Engineer: The target is a MoaD/ThiS family protein from Miltoncostaea: MDDAGIRVSVRLFASLREAAGAGRVELRLPAATPVGAVWSHLPDEVRRHGLPEGVRYALNHEWTLPGAPLRDGDEVALVLPVSGG

The starting antibody Fv, numbered sequentially along each chain, is: VH: QVQLVQSGAEVKKPGASVKVSCKASGYTFTEYFINWVRQATGQGLEWMGGMFEDGDMEGYAQKFQGRVTMTTNTAISTAYMELSSLRSEDTAVYYCVRLHLNNRDEPEHSYREPWGQGTLVTVSS VL: QSVLTQPPSASGTPGQRVTISCSGSSSNIGDMSVSWYQQLPGTAPKLLIYSNNKRPSGVPDRFSGSKSGTSASLAIGGLQSEDEADYYCAASNSTFYPLTVFGGGTRLTVL

Structure prediction before any mutation:
Amino acid sequence: MDDAGIRVSVRLFASLREAAGAGRVELRLPAATPVGAVWSHLPDEVRRHGLPEGVRYALNHEWTLPGAPLRDGDEVALVLPVSGG
Amino acid sequence: QVQLVQSGAEVKKPGASVKVSCKASGYTFTEYFINWVRQATGQGLEWMGGMFEDGDMEGYAQKFQGRVTMTTNTAISTAYMELSSLRSEDTAVYYCVRLHLNNRDEPEHSYREPWGQGTLVTVSS
Amino acid sequence: QSVLTQPPSASGTPGQRVTISCSGSSSNIGDMSVSWYQQLPGTAPKLLIYSNNKRPSGVPDRFSGSKSGTSASLAIGGLQSEDEADYYCAASNSTFYPLTVFGGGTRLTVL
């Protein structure tokens, strides 16, 4: 039962970390928000250049898909591609 | 059910290249990541790379940078690992493995991690 | 030379409890989930434990995993002769998620 929403910690790397000024952002989200929707709740300065192409998600230190539902206390990592260019 | 079937054993000379295939079945190929791991006779497991199926992002272990290429053909659910400039110390069994995913509401399939049967690559003159 | 350190061997008699250790660092075991693999002779490895302490379907509950700080442990209770195998710990790296590191492996002998 999720009356007040959920608290989620988001780990950021590379250019997203630089844009946020921190490697971690705390969010309050609606209950059962999917992992992929975390992006739209990040600060404007992080979102300025759009979702990086090829981003992958980890949920509580394991790879996941963007449709996975979040729960209170979850940690999400947005992992950027290792660029060859 | 879920299977990873690898191509057959190969014998190569030093300096040659080898390309091992890994055909997947029993699941939606594009939803999971294929990694490659090798094991020399009597030795431990050594991660080589290949985290991402869509071809946008590849992670290779440092010692293989510049010699390995990992690709996929999603139309036929097949992953490939190509290793060039072969040396005798590259003699090993090469495995493909489908990494498990924690997709919370997708229980059993997400927590399984099937391995291919292995492909012996022998590098000798 | 392995990033994760395991004892090279372990042994026990049927019915005993055996523990296999895995030592790493903050950037792997400390921050990331630990997996364990069983490799029977002549076969490919098989996932035995994921998410530090969870068992895939079909793995008996006598296998258990735990993690404390930068170390992890696999325990095998009620040891059986078919448990004779090589066991590997593994973890990804919190700085670079695609990187996976393995322990050097532990050969378990059932006496």

Analyst: Every structure and binding outcome here comes from prediction rather than measurement.

Engineer: What does heavy R104E do?

Analyst: This CDR-H3 arginine lies against target L59, P69 and the like-charged R71, hydrogen-bonds to the P69 backbone and forms a salt bridge with D74. The mutant underperforms the starting design in silico and has no reliable pose. Glutamate probably turns the attraction to target D74 into repulsion, so arginine stays.

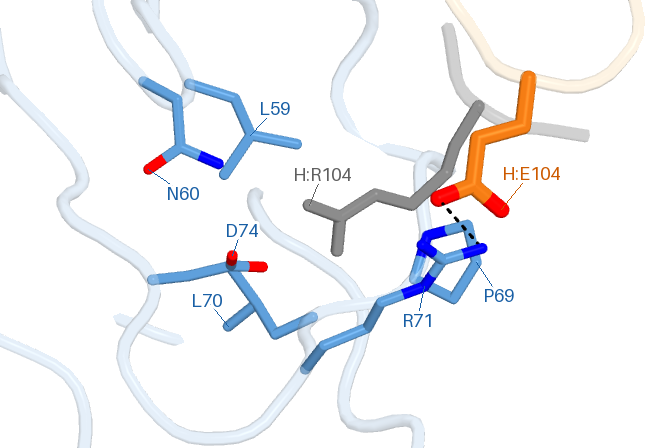
Heavy R104E, old side chain gray and new orange, with target L59, P69, R71 and D74 in blue. Dashes in these pictures mark polar contacts in a single prediction; the text goes by what most predictions agree on, which may be fewer bonds.

Engineer: What about heavy S110N with light L99P?

Analyst: Neither residue, in CDR-H3 and CDR-L3 respectively, has a steady target contact. The mutant is level with the start in silico and is not kept. The replacements find no lasting partners either, although heavy L101 now touches target T64.

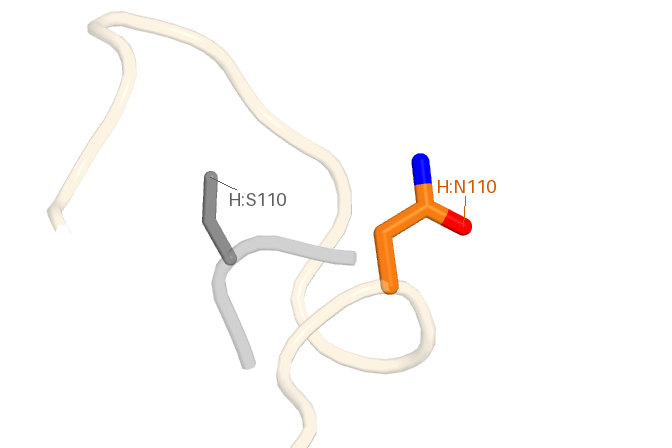
Heavy S110N, with the old binder laid onto the new pose and no target residue close enough to draw.

Engineer: How does heavy L101R/R104K with light F96L fare?

Analyst: Heavy L101 rests on target W63 and L65, heavy R104 pairs with target D74, and light F96 touches target V82. This combination underperforms in silico and is dropped. Its pose is uncertain. A charge beside hydrophobic residues may hurt, as may lysine's more limited hydrogen bonding, but the mutations cannot be separated.

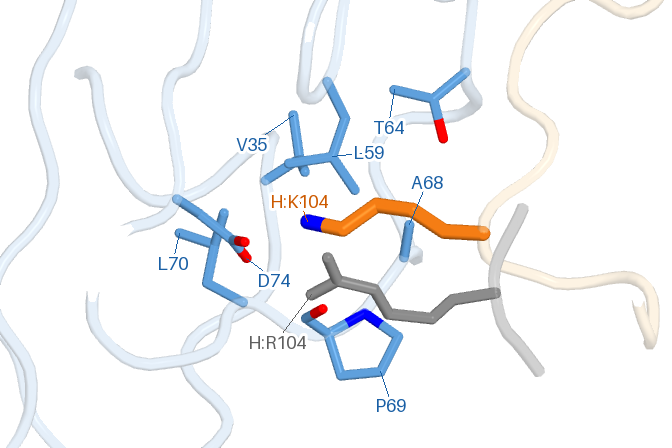
Heavy R104K, laid onto the earlier pose, with target L59, P69 and D74.

Engineer: And light D31Y/N93D?

Analyst: Light D31, in CDR-L1, hydrogen-bonds through its backbone to target H61, while light N93, in CDR-L3, has no steady partner. The pair outperforms the start in silico and becomes the best design so far.

Tyrosine keeps the backbone bond, lies against target R11, F13, H61 and A77, and hydrogen-bonds to E75. Light D93 only grazes target W63. The pose shifts, bringing light M32 and S92 onto that tryptophan, while heavy D54 loses its salt bridge to target R56. The tyrosine's broad ring and polar tip plausibly explain the gain, though neither mutation is tested alone.

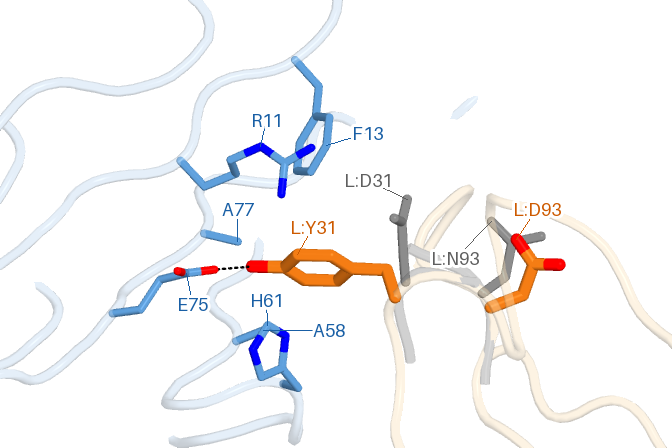
Light D31Y/N93D, with the old binder laid onto the new pose, beside target R11, F13, H61 and E75.

Engineer: What happens with heavy N102L and light Y31R?

Analyst: Heavy N102 touches target E62 and hydrogen-bonds with L59, W63 and T64, and light Y31 covers the patch around target F13. In silico the mutant underperforms by a wide margin, with no dependable pose, and is discarded. Leucine cannot make asparagine's side-chain bond, and arginine may be repelled by target R11. Either could contribute.

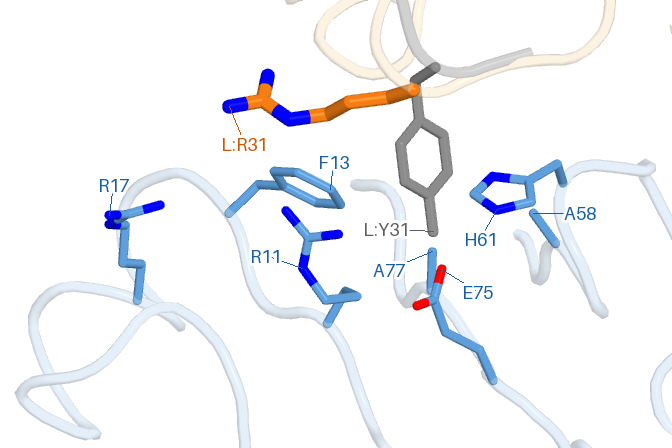
Light Y31R with target R11, F13, H61 and E75.

Engineer: What about heavy L101F with light M32Q?

Analyst: Heavy L101 contacts target W63 and L65, and light M32 contacts target A58, H61, E62 and W63. This mutant greatly underperforms in silico and is set aside. It cannot be placed with confidence, but extra bulk and extra polarity may both disturb the fit around target W63.

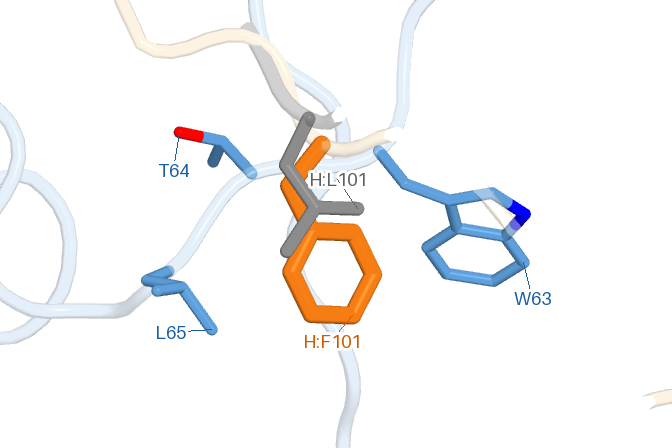
Heavy L101F with target W63, T64 and L65.

Engineer: And light M32F alone?

Analyst: It replaces that same methionine, lying along target A58 and H61 through W63. Phenylalanine outperforms it in silico and is carried forward. The ring settles on target W63 in a shifted pose, while heavy L101 leaves that tryptophan and light S51 loses its bond to target E62. A rigid aromatic partner may suit the indole better than a flexible chain does.

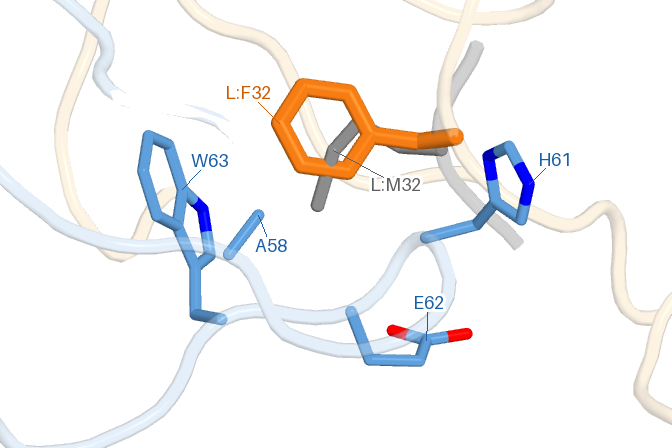
Light M32F with target A58, H61, E62 and W63.

Engineer: What comes of heavy S110N with light S51G/L99P?

Analyst: Neither serine has a steady contact at this point, and light L99 just brushes target W63. The result is essentially a tie in silico, so the best design so far stands. Heavy N110 hydrogen-bonds to target E62 and the W63 backbone, while the new light residues make no steady contact. As the pose moves, light Y31 leaves target F13 and light S33 loses its backbone bond with target H61, so gains and losses may cancel.

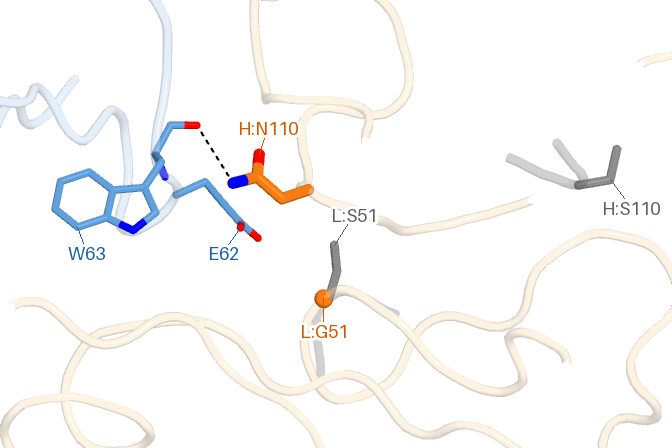
Heavy S110N and light S51G, with the old binder laid onto the new pose, beside target E62 and W63.

Engineer: How about heavy F52M with light S92G/L99P?

Analyst: Heavy F52, in CDR-H2, sits on target L65. Light S92 touches target W63, which light L99 skims. Together the mutations outperform the best design so far in silico, and all are kept.

Light P99 now lies against target W63 and hydrogen-bonds to it through its backbone, while heavy M52 and light G92 make only faint contact. In the shifted pose, heavy F33 reaches target L65 and heavy L101 regains target W63. Smaller neighbours may let the loops close around the tryptophan. Proline cannot take sole credit, since earlier mutants containing it only tie.

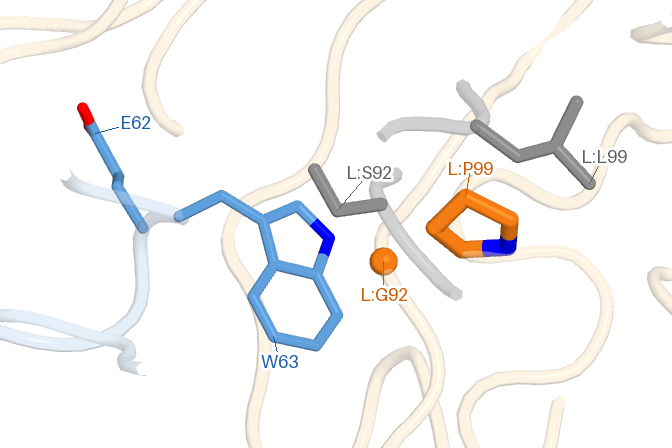
Light S92G/L99P with target E62 and W63.

Engineer: What does heavy E108P with light F96G do?

Analyst: Heavy E108 forms a salt bridge with target R71, and light F96 spreads over target R56, W63, V79, L80 and P81. The pair underperforms in silico and is not adopted. Proline touches target N60, glycine hardly reaches V82, and hydrogen bonds from other binder residues to target H61, E62 and W63 disappear. The cost could come from the lost salt bridge, a reshaped CDR-H3 or the missing ring.

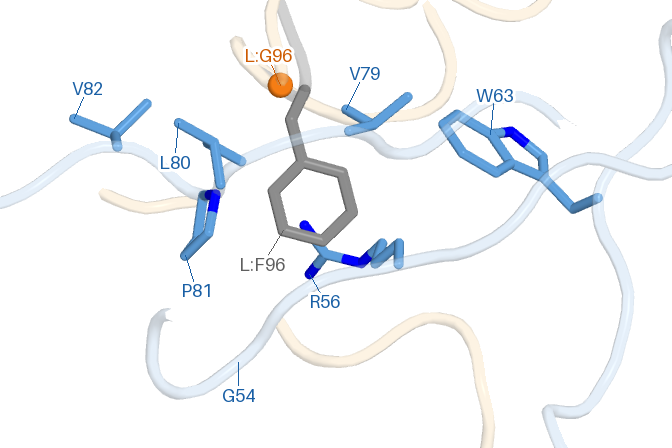
Light F96G with target R56, W63 and V79 through V82.

Engineer: And light Y31R by itself?

Analyst: The tyrosine contacts target R11, F13, H61 and A77 and hydrogen-bonds to E75. Arginine underperforms it severely in silico, leaving no trustworthy pose, so tyrosine stays. Here the loss belongs to one position. Although arginine could in principle pair with target E75, the patch seems to prefer a neutral ring to another positive charge near R11.

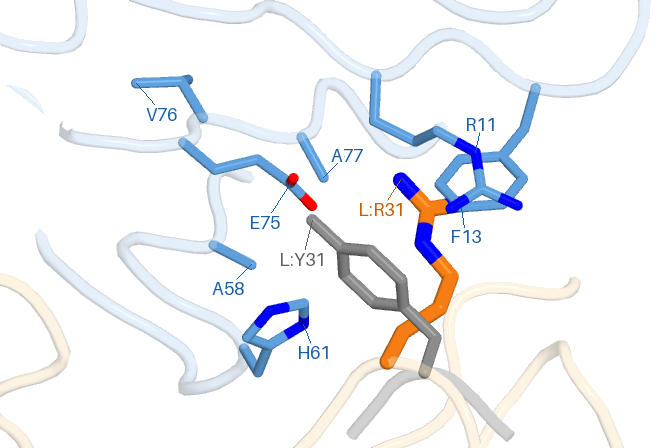
Light Y31R, laid onto the earlier pose, with target R11, F13, H61 and E75.

Engineer: What about heavy F33Y/N103D with light Y31A?

Analyst: Heavy F33, in CDR-H1, touches target L65, heavy N103 touches target L65 and A68, and light Y31 holds the same patch. The mutant underperforms heavily in silico and is dropped. No reliable pose emerges. Removing the tyrosine ring is a likely cause, given the arginine result, but the added polarity near target L65 may also matter.

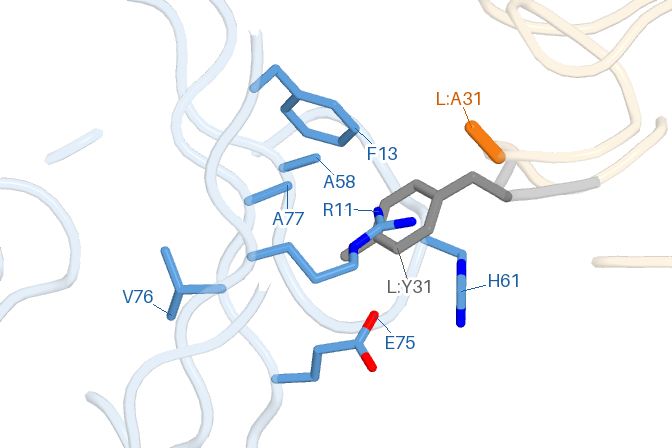
Light Y31A with target R11, F13, H61 and A77.

Engineer: How does heavy S110N with light F96G/P98A do?

Analyst: Heavy S110 now hydrogen-bonds to target E62 and W63. Light F96 still covers target R56, W63 and V79 through P81, and light P98 has no steady contact. In silico this mutant outperforms the best design so far and replaces it.

Light G96 makes a backbone-to-backbone hydrogen bond with target V82, while heavy N110 and light A98 have no stable partners. Heavy D105 takes over from heavy E108 in the salt bridge to target R71. Adding glycine and removing a proline may free CDR-L3 to offer its backbone. Light F96G also appears in an underperforming mutant, so its value probably depends on the accompanying mutations.

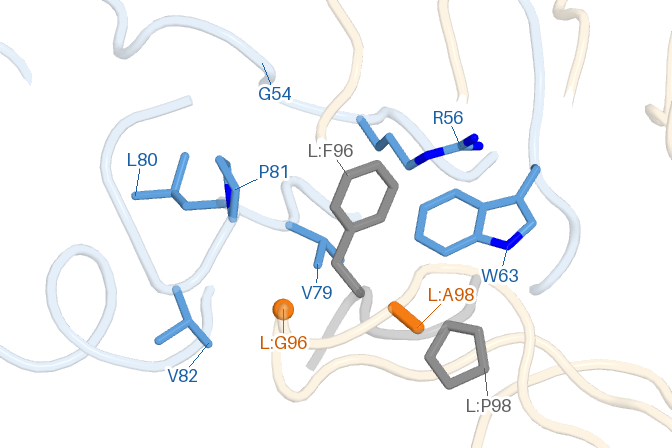
Light F96G/P98A with target R56, W63, P81 and V82.

Engineer: What happens with heavy N102L and light T95F?

Analyst: Heavy N102 pairs backbones with target W63, and light T95 grazes target V82. The mutant underperforms by a long way in silico and is rejected. Leucine touches target L59 but loses the backbone bond, and phenylalanine finds no steady partner. Asparagine may help shape the loop for that bond, though its effect is not isolated.

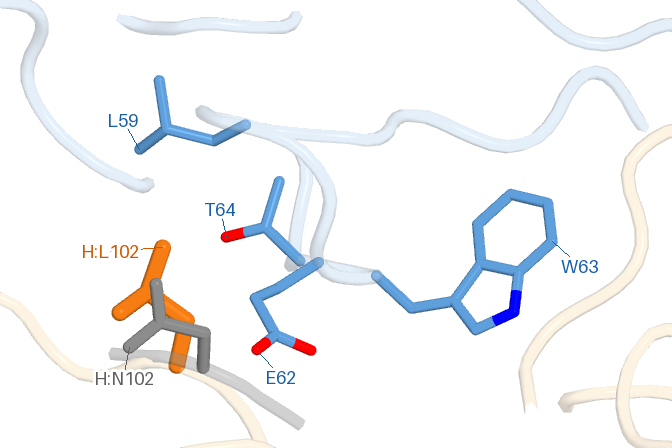
Heavy N102L with target L59, E62, W63 and T64.

Engineer: And heavy N102L with light G96T/P99L?

Analyst: Heavy N102 and light G96 make backbone bonds with target W63 and V82 respectively, and light P99 lies against target R56 and W63. This set underperforms in silico and is left behind. Light L99 preserves proline's contacts, but heavy L102 and light T96 lose their backbone bonds. Those losses apparently outweigh the contacts that light Y97 gains with target R56, L80 and P81 as the pose shifts.

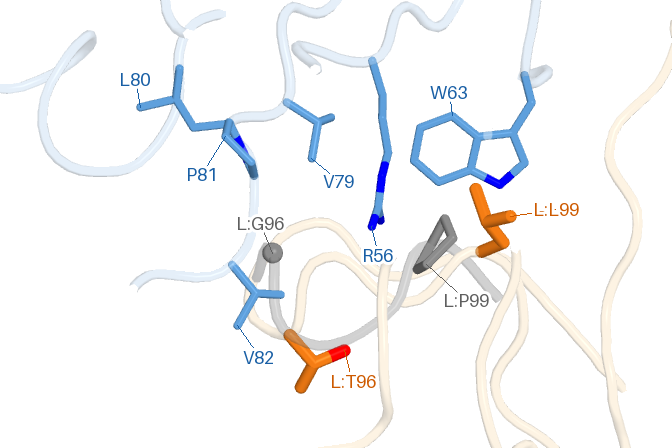
Light G96T/P99L with target R56, W63, P81 and V82.

Engineer: What does light G96K do alone?

Analyst: Glycine's contact is its backbone bond with target V82. Lysine underperforms in silico, so glycine remains. The new residue only skims target R56 and V82, the bond is gone, and light F32 leaves target A58 in an altered pose. In this version of the loop, a side chain probably hinders the conformation that bond requires.

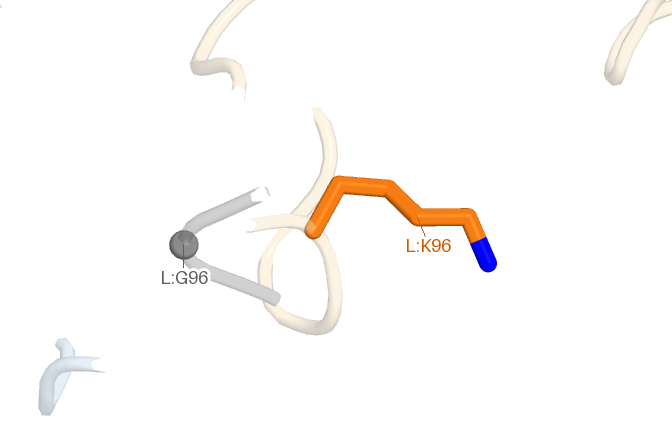
Light G96K, with the old binder laid onto the new pose and no target residue near enough to draw.

Engineer: How about light P99D?

Analyst: Proline rests on target R56 and W63, with a backbone bond to the latter. Aspartate performs about equally in silico, and proline is retained. The new residue keeps the contacts with target W63 and adds a salt bridge to R56. The cost of stripping water from the charges may offset that attraction.

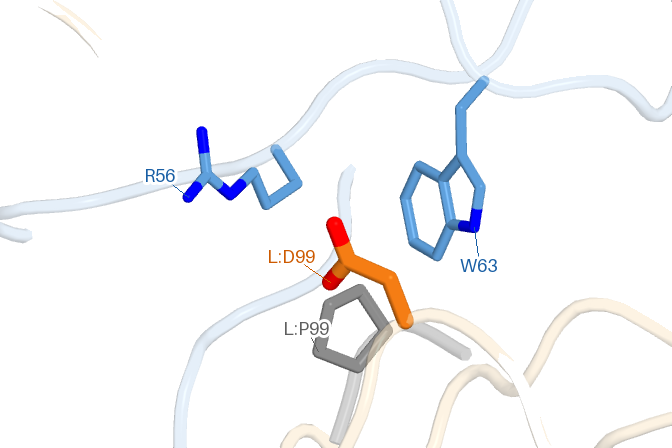
Light P99D with target R56 and W63.

Engineer: And light S94F?

Analyst: This CDR-L3 serine sits against target F13. Phenylalanine underperforms it sharply in silico and is not kept. The ring reaches both target F13 and V79, but light G96 loses its bond with target V82 and light F32 leaves target A58. The bulk probably displaces neighbours from more useful contacts.

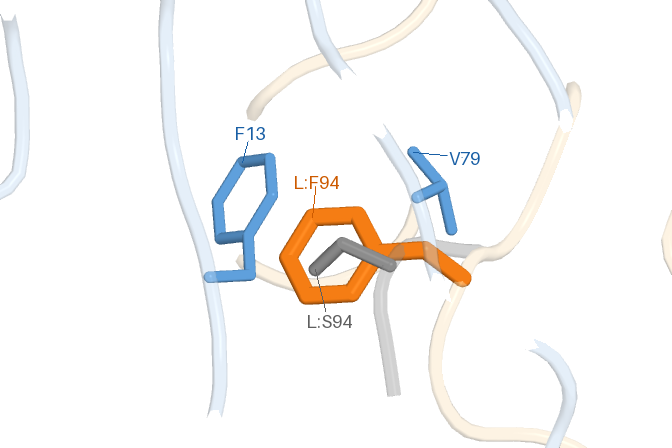
Light S94F with target F13 and V79.

Engineer: Which design is best overall?

Analyst: It carries heavy F52M/S110N and light D31Y/M32F/S92G/N93D/F96G/P98A/L99P. It far outperforms the start in silico and has a confidently predicted interface: VH: QVQLVQSGAEVKKPGASVKVSCKASGYTFTEYFINWVRQATGQGLEWMGGMMEDGDMEGYAQKFQGRVTMTTNTAISTAYMELSSLRSEDTAVYYCVRLHLNNRDEPEHNYREPWGQGTLVTVSS VL: QSVLTQPPSASGTPGQRVTISCSGSSSNIGYFSVSWYQQLPGTAPKLLIYSNNKRPSGVPDRFSGSKSGTSASLAIGGLQSEDEADYYCAAGDSTGYAPTVFGGGTRLTVL

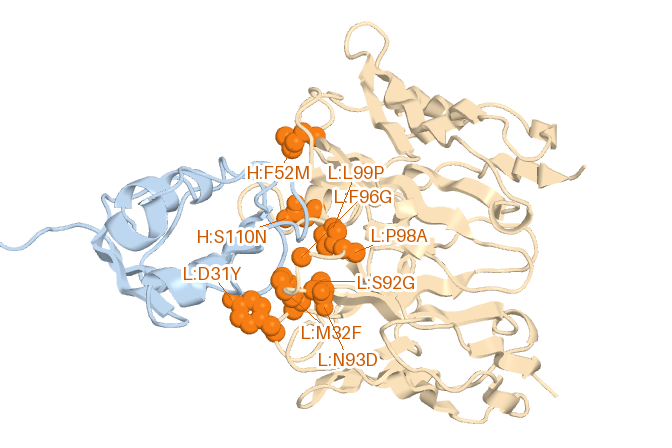
The final complex, target pale blue and binder pale orange, with side chains that differ from the start as orange spheres.

Engineer: What does this target want from a binder?

Analyst: The predictions favor hydrophobic side chains around target W63 and L65, supplied by light F32 and P99 and heavy F33 and L101, although light 99 also tolerates aspartate. They favor tyrosine at light 31 for the patch of target R11, F13, H61 and E75, and arginine at heavy 104 facing target D74. Backbone pairing completes the modelled interface: heavy N102 with target W63, light S33 with target H61, and light G96 with target V82.

Single mutations argue against glutamate at heavy 104, arginine at light 31, phenylalanine at light 94 and lysine at light 96. Leucine at heavy 102 also looks unfavorable, though it appears only in combinations. Above all, the predictions favor keeping light 94 and 96 small in the final loop, where added bulk comes with the loss of a backbone hydrogen bond.